Designing a minibinder against calpastatin

The chemical problem at this site on calpastatin was to cover a mixed surface. Small and nonpolar helical side chains lay near a tryptophan, positively charged groups and loops with exposed backbone. A binder had to bury the greasy parts without leaving the polar ones short of partners.

Target sequence: MEQRPQERMEGLDRFVAAQEKSWETALGELRAGQKTSHWMWWIFPQLAALGRSPTAKAFGLTGLEEAREYLAHPLLGPRLVEAARAMLAHAGRPPEAILGAVDAMKLRSSATLFAALPDAPPEFRALLEAFWDGQGDPLTRDLIRQASS

Starting binder, 71 residues: MTPAERFKRRARGASAREKLRIFKEEYERGRREGASKRALHDLMAYFLKEMRLSDDEEIEEAGEEYVEQRL

Predicted complex (target, then binder):
């Protein structure tokens, strides 16, 4: 019996769909410096391997290649950079005061992933500098290193 | 004492399953007693870091789900 196509997630379309109702709210809350609603998973994606929950797996990126595709996406890439800039406007404040401690951990992981790409937009390293003294998420770095041989 | 400090004290030496139970109790207590959103999120972050140290993937998944539903 020949291998059949497996049912797949829609790739990056899952992020486009999740942002359709939440992007303006997420950007507004970032600019205001106070996150009050649920959007972190699809505004600042992280590696899927970092979490065990169904949502972490559903909205996690598989690795550097999917992260590159995300940044190259004509809608998602510019939005990610815009969201990073909105967060950077609050440099000098603890990120936990803006996002809460759990979601601050997610931002650090996301910025670490995207900063690792060749020719990465500078905003991701700037997030790490502004909020974590340039130190990325060690779990994300280890996962990226493990994927390269 | 903050919710995170109470969790840390009660959870010392506890199994992963018991840590999840204690976390839920301290979270709900903090909510009832008017703990700030920041204090509750500090408890959540500390708890998630504790679960990464456990060798119990089922409990870690349950704990992550509980947290995500309440963020």
């Amino acid at each position: 019996m020949e291998q059949r196509p497996q049912e797949r997630m829609e790739g990056l379309d899952r992020f486009v769909a999740a942002q359709e109702k939440s992007w303006e709210t997420a950007l507004g809350e970032l600019r205001a410096g106070q996150k009050t609603s649920h959007w972190m998973w699809w505004i600042f994606p992280q590696l899927a391997a970092l979490g065990r929950s169904p949502t972490a797996k559903a909205f996690g990126l598989t690795g550097l290649e999917e992260a590159r595709e995300y940044l190259a996406h004509p809608l998602l890439g510019p939005r990610l950079v815009e969201a990073a800039r909105a967060m950077l406007a609050h440099a000098g404040r603890p990120p936990e005061a803006i996002l809460g401690a759990v979601d601050a951990m997610k931002l650090r992981s996301s910025a670490t992933l995207f900063a690792a790409l060749p020719d990465a937009p500078p905003e991701f390293r700037a997030l790490l500098e502004a909020f974590w003294d340039g130190q990325g998420d060690p779990l994300t770095r280890d996962l990226i290193r493990q994927a390269s041989s | 004492m903050t919710p995170a400090e109470r969790f840390k004290r009660r959870a010392r030496g506890a199994s992963a399953r018991e840590k999840l139970r204690i976390f839920k109790e301290e979270y709900e207590r903090g909510r009832r007693e008017g703990a700030s959103k920041r204090a509750l999120h500090d408890l959540m972050a500390y708890f998630l870091k504790e679960m990464r140290l456990s060798d119990d993937e089922e409990i870690e998944e349950a704990g992550e789900e509980y947290v995500e539903q309440r963020l």

Every structure and binding outcome here came from computation, not from experiment.

The binder faced the target with its third and fourth helices. Each round made one or two replacements in the reference, the best design up to that point, and was judged against it.

Round 1. E64Q+E68N removed two charges from the fourth helix. Glu64 had lain against target Gly51 and Arg52 and hydrogen-bonded to the backbone of Arg52 and Ser53. Glu68 had touched and hydrogen-bonded to target Trp41 and formed a salt bridge with Lys106. The modelled interaction got weaker, and the variant could not be placed reliably. Amides may have been poorer hydrogen-bond acceptors here than carboxylates, though neither replacement was tested alone.

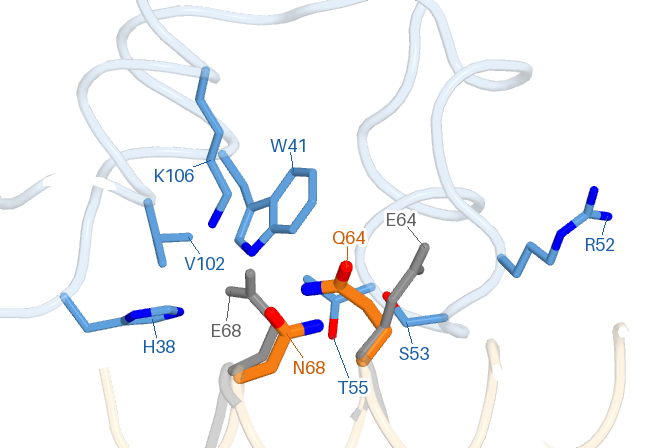
E64Q+E68N laid onto the reference pose near target Trp41, Arg52, Ser53 and Lys106, with old side chains gray, new ones orange and target residues blue. Each close-up shows one of several predicted models, with close polar atoms joined by dashes; the description keeps to bonds found in a majority of the models.

Round 2. E61Q put an amide in place of Glu61, which had rested against target Arg52. The replacement was predicted to be deleterious. No dependable pose emerged, and the single original contact did not explain why so conservative a change should matter in this design.

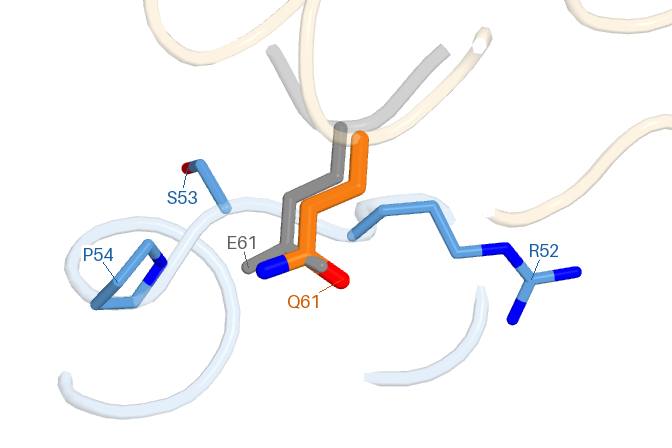
E61Q beside target Arg52, Ser53 and Pro54.

Round 3. E68K reversed the charge of the glutamate that met target Trp41 and Lys106. This was expected to hurt, and the binding arrangement became uncertain. Lysine cannot accept a hydrogen bond from the tryptophan ring NH and would repel another lysine, so it probably suited neither partner.

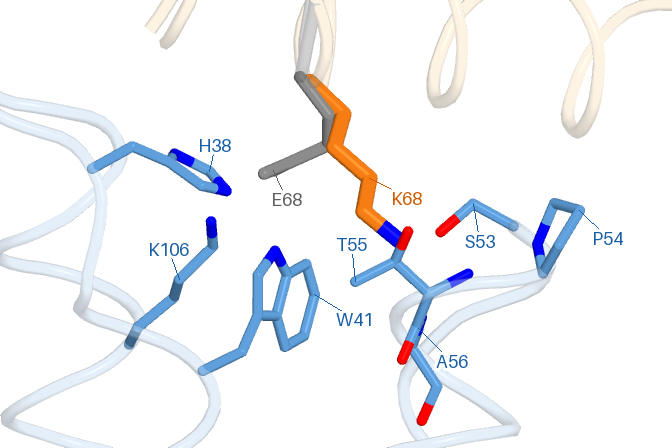
E68K laid onto the reference pose, with target Trp41 and Lys106.

Round 4. H41E+D55K altered His41, which had only grazed target Gly100, Ala101 and Val102, and loop residue Asp55, which had no lasting target contact. The pair was predicted to be beneficial and entered the reference. Glu41 grazed the same three residues, and Lys55 made no steady contact either. The contacts therefore explained little, and neither replacement could claim the gain.

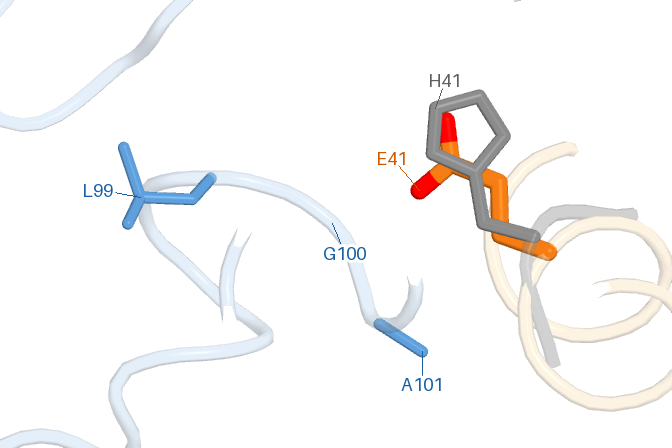
H41E near target Leu99, Gly100 and Ala101.

Round 5. A45L+R52Y changed two third-helix residues: Ala45 had sat against target Ala101, and the binder's own Arg52 against target Leu139. The modelled interaction got much weaker, with no trustworthy pose. Leucine may have crowded a space that fitted a methyl group, or a rigid ring may have failed to follow the path of arginine's flexible chain.

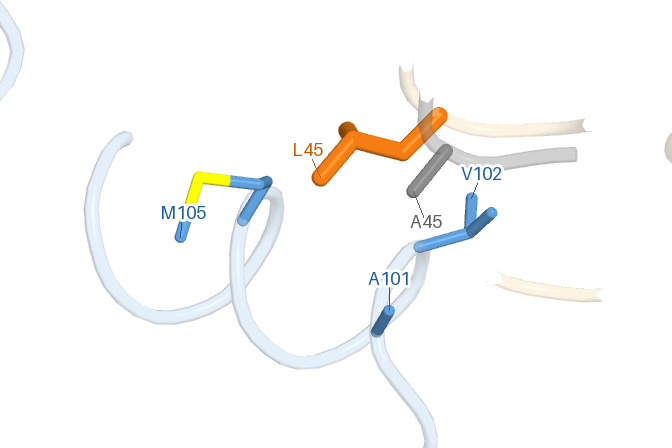
A45L facing target Ala101, Val102 and Met105.

Round 6. K49Y+E61V replaced Lys49, which had lain along target Met105, and Glu61, a neighbour of target Arg52. Together they were expected to hurt badly. The pose was too uncertain to read new contacts. Lysine offers a slender hydrocarbon stem that a broad ring may not mimic, but the valine could equally have been responsible.

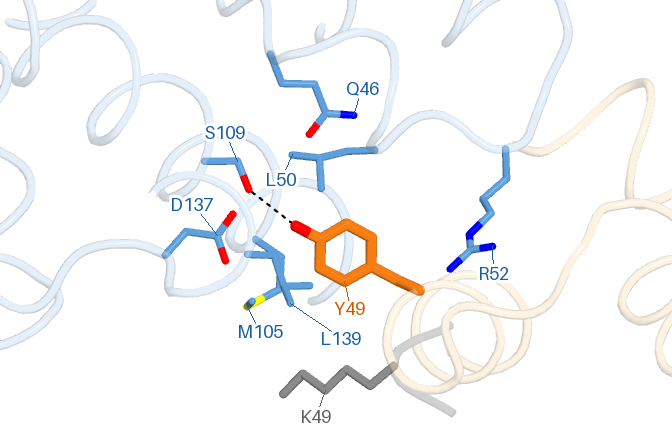
K49Y among target residues including Met105, Ser109 and Leu139.

Round 7. D42Q lengthened and neutralized Asp42, which had scarcely reached target Ala101. The prediction was neutral, so the reference stood. Gln42 made the same marginal contact, suggesting that this position needed no negative charge.

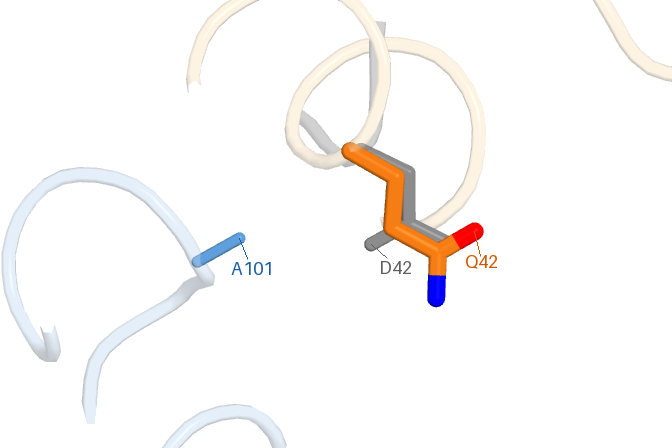
D42Q next to target Ala101.

Round 8. L48V+V67A shortened two nonpolar side chains, one on each interface helix, that had both pressed on target Val102. A strongly deleterious effect was predicted, and the binder had no well-defined placement. Trimming both probably left Val102 poorly enclosed, although their separate shares were unknown.

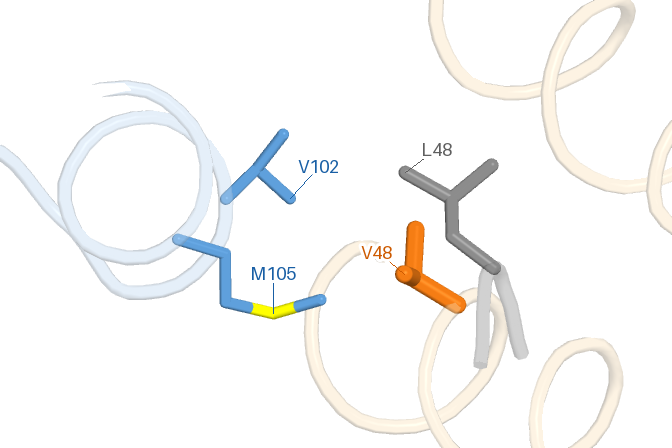
L48V near target Val102 and Met105.

Round 9. D42Q+E68W combined the replacement at Asp42, on the fringe of target Ala101, with a large ring in place of the glutamate that met target Trp41 and Lys106. The modelled interaction weakened sharply and gave no reliable pose. Since D42Q alone had been neutral, Trp68 was the likely cause. It added bulk while removing a hydrogen-bond acceptor.

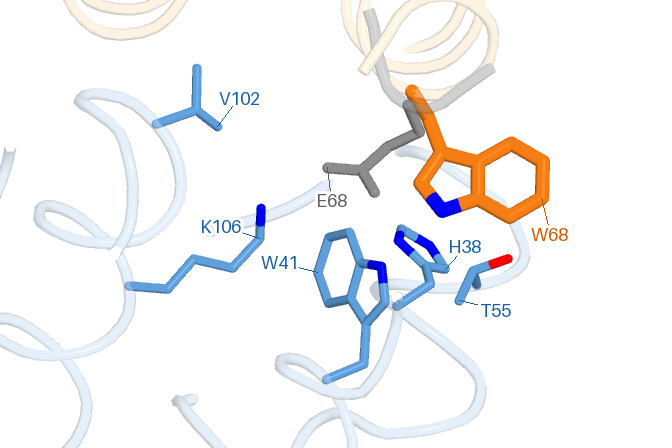
E68W with target His38, Trp41 and Lys106.

Round 10. E57T+E68N shortened Glu57, which had touched target Arg52, and Glu68, the partner of target Trp41 and Lys106. These replacements were expected to hurt greatly. No placement could be trusted. Both new side chains were uncharged and may have fallen short of their partners.

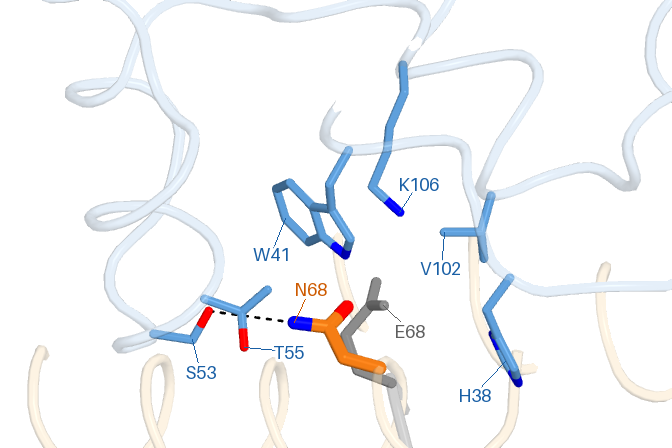
E68N with target Trp41, Ser53 and Lys106.

Round 11. D42A+E68Y trimmed Asp42, at the edge of target Ala101, and offered a phenol to target Trp41 and Lys106 in place of Glu68. The combination was predicted to be deleterious, again without a settled pose. The earlier results at both positions pointed toward Tyr68, whose hydroxyl on a rigid ring was probably a poor substitute for a flexible carboxylate.

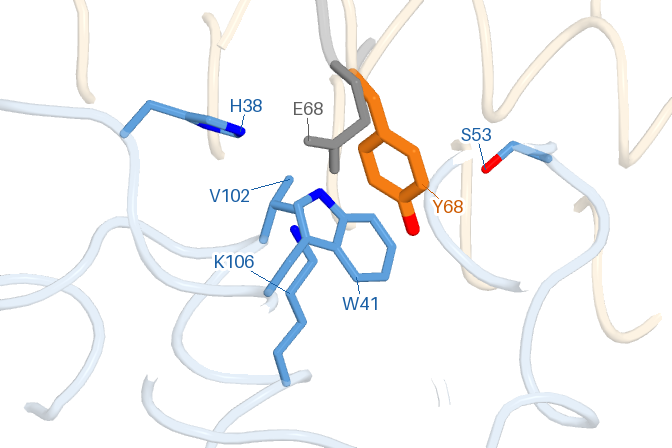
E68Y near target His38, Trp41 and Lys106.

Round 12. E41D+E60D shortened two acids by one carbon each. Glu41 had skimmed target Gly100 to Val102, while Glu60 had lain against target Arg52 in a salt bridge. The modelled interaction stayed about the same, and the pair was not kept. Both aspartates preserved those contacts, and binder Glu64 gained packing and a hydrogen bond with target Ser53. Either length of acid seemed tolerable.

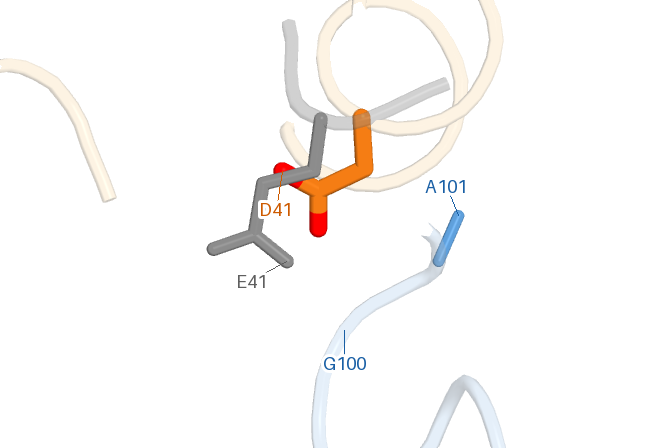
E41D beside target Gly100 and Ala101.

Round 13. E60Q removed the charge from Glu60, a salt-bridge partner of target Arg52. This was expected to help greatly, and the variant became the reference. Gln60 still touched Arg52 but exchanged the salt bridge for a hydrogen bond to the backbone of target Leu50. Elsewhere, binder Glu41 gained a hydrogen bond to the backbone of target Ala101, and Glu68 lost its salt bridge with target Lys106. An amide can donate a hydrogen bond to a backbone carbonyl, which a charged glutamate or aspartate cannot, and this plausibly outweighed the lost ion pairs.

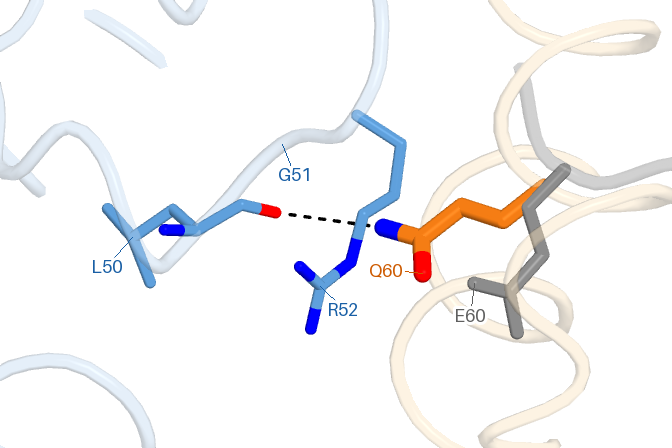
E60Q with target Leu50, Gly51 and Arg52.

Round 14. E61D+L71M changed Glu61, against target Arg52, and the terminal Leu71, which had touched target Val102 and hydrogen-bonded through its backbone to target His38. The modelled interaction got far weaker. Asp61 gained a salt bridge with Arg52, and Met71 still touched Val102, but the His38 bond disappeared. So did three other links from binder to target: Glu41 to the Ala101 backbone, Met44 to Val102 and Glu65 to Pro54. The scattered losses suggested a shift of the whole binder, for which one new salt bridge did not compensate.

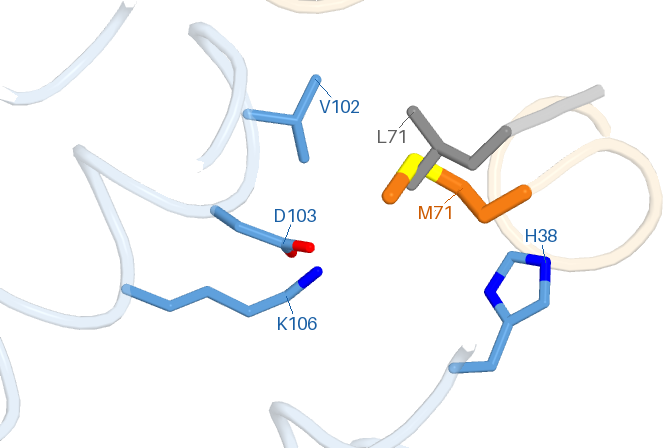
L71M near target His38, Val102 and Lys106.

Round 15. E64L+E68R replaced Glu64, which had bonded to the backbone of target Arg52 and Ser53, and Glu68, which now simply rested on target Trp41. The prediction was strongly deleterious, and the pose was unresolved. Leucine's side chain cannot form hydrogen bonds, and arginine brought positive charge to an already basic region, so either could have done the damage.

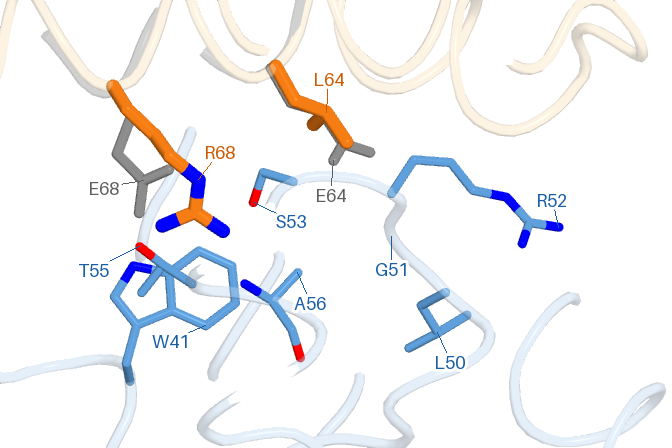
E64L+E68R laid onto the reference pose, with target Trp41, Arg52 and Ser53.

Round 16. D42A, this time alone, cut back the aspartate that had brushed target Ala101. It was expected to help and was carried forward. Ala42 remained marginal, and binder Met44 lost its contact with target Val102, so the contacts offered no explanation. Alanine's preference for helices may have steadied the third helix.

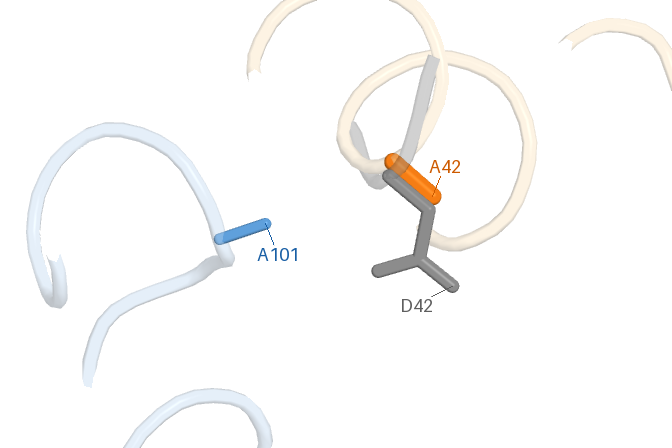
D42A beside target Ala101.

Round 17. E61Q+E65V neutralized Glu61, against target Arg52, and Glu65, against target Pro54. The modelled interaction got stronger, and both replacements joined the reference. Gln61 kept the Arg52 contact, Val65 only skimmed target Ser53 and Pro54, and binder Glu64 gained packing against Arg52. Removing neighbouring charges may have let this acidic helix settle more closely. E61Q alone had been predicted to hurt in round 2, so its effect probably depended on Val65 or on the replacements adopted since.

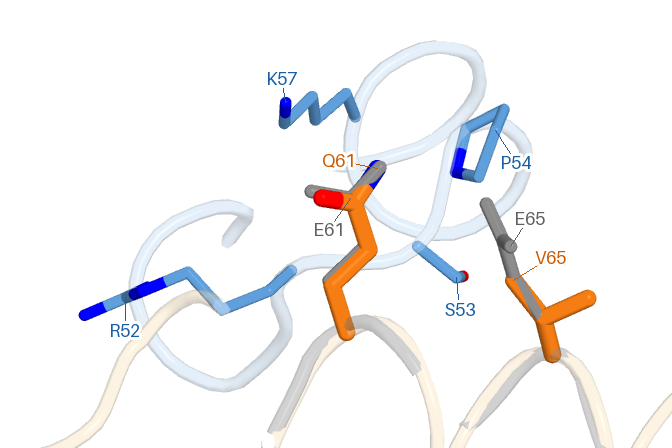
E61Q+E65V near target Arg52, Ser53 and Pro54.

Round 18. R38Q+E64P replaced Arg38, which had touched target Ala97, and Glu64, which had covered target Gly51 and Arg52 and bonded to the backbone of that loop. The pair was predicted to be severely deleterious, leaving no credible pose. Proline removes the carboxylate and tends to break helices, making it the likelier cause, although R38Q was never tested alone.

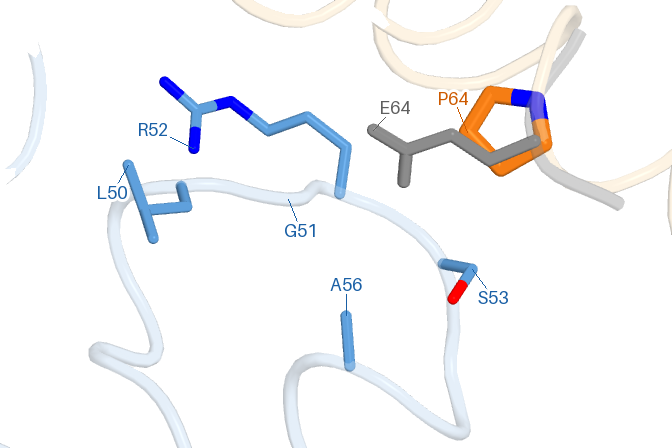
E64P laid onto the reference pose, with target Gly51, Arg52 and Ser53.

The best design overall was the reference from round 17, carrying H41E+D42A+D55K+E60Q+E61Q+E65V. Its modelled interaction was much stronger than that of the starting binder, and its interface was predicted with confidence.

Final binder: MTPAERFKRRARGASAREKLRIFKEEYERGRREGASKRALEALMAYFLKEMRLSKDEEIQQAGEVYVEQRL

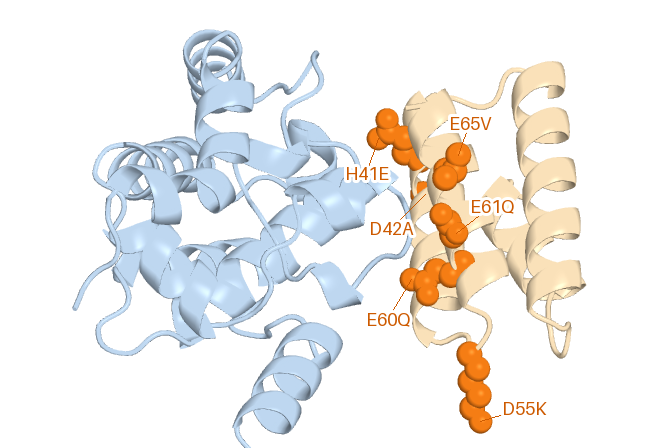
The final complex, with the target pale blue, the binder pale orange and side chains that differ from the start as orange spheres.

On the nonpolar side of the site, the predictions favored keeping the original fit. Binder Ala45 met target Ala101 and Val102, and Leu48 and Leu71 also covered Val102, with the Leu71 backbone bonding to target His38. Binder Lys49 lay on target Met105, binder Arg52 and Leu53 on target Leu139, and binder Arg38 on target Ala97. Adding bulk along the third helix or trimming the side chains around Val102 was disfavored, though that evidence came from paired replacements. At the margin, the predictions favored alanine at binder position 42 and accommodated Glu41, which bonded to the target Ala101 backbone.

On the polar side, the predictions favored side chains matched to the target's loop backbone. The clearest case was a neutral amide at binder position 60, reaching target Leu50. Binder Glu57 supplied a salt bridge to target Arg52, with Gln61 alongside, adopted together with Val65. Binder Glu64 bonded to the backbone of target Arg52 and Ser53, and Glu68 rested on target Trp41 while bonding to Ser53. Every variant lacking either of these last two glutamates was predicted to bind more weakly, so the predictions argued against amides, leucine or proline at 64 and against asparagine, bases or aromatics at 68. Overall, they favored well-placed hydrogen bonds and close packing over simply adding salt bridges.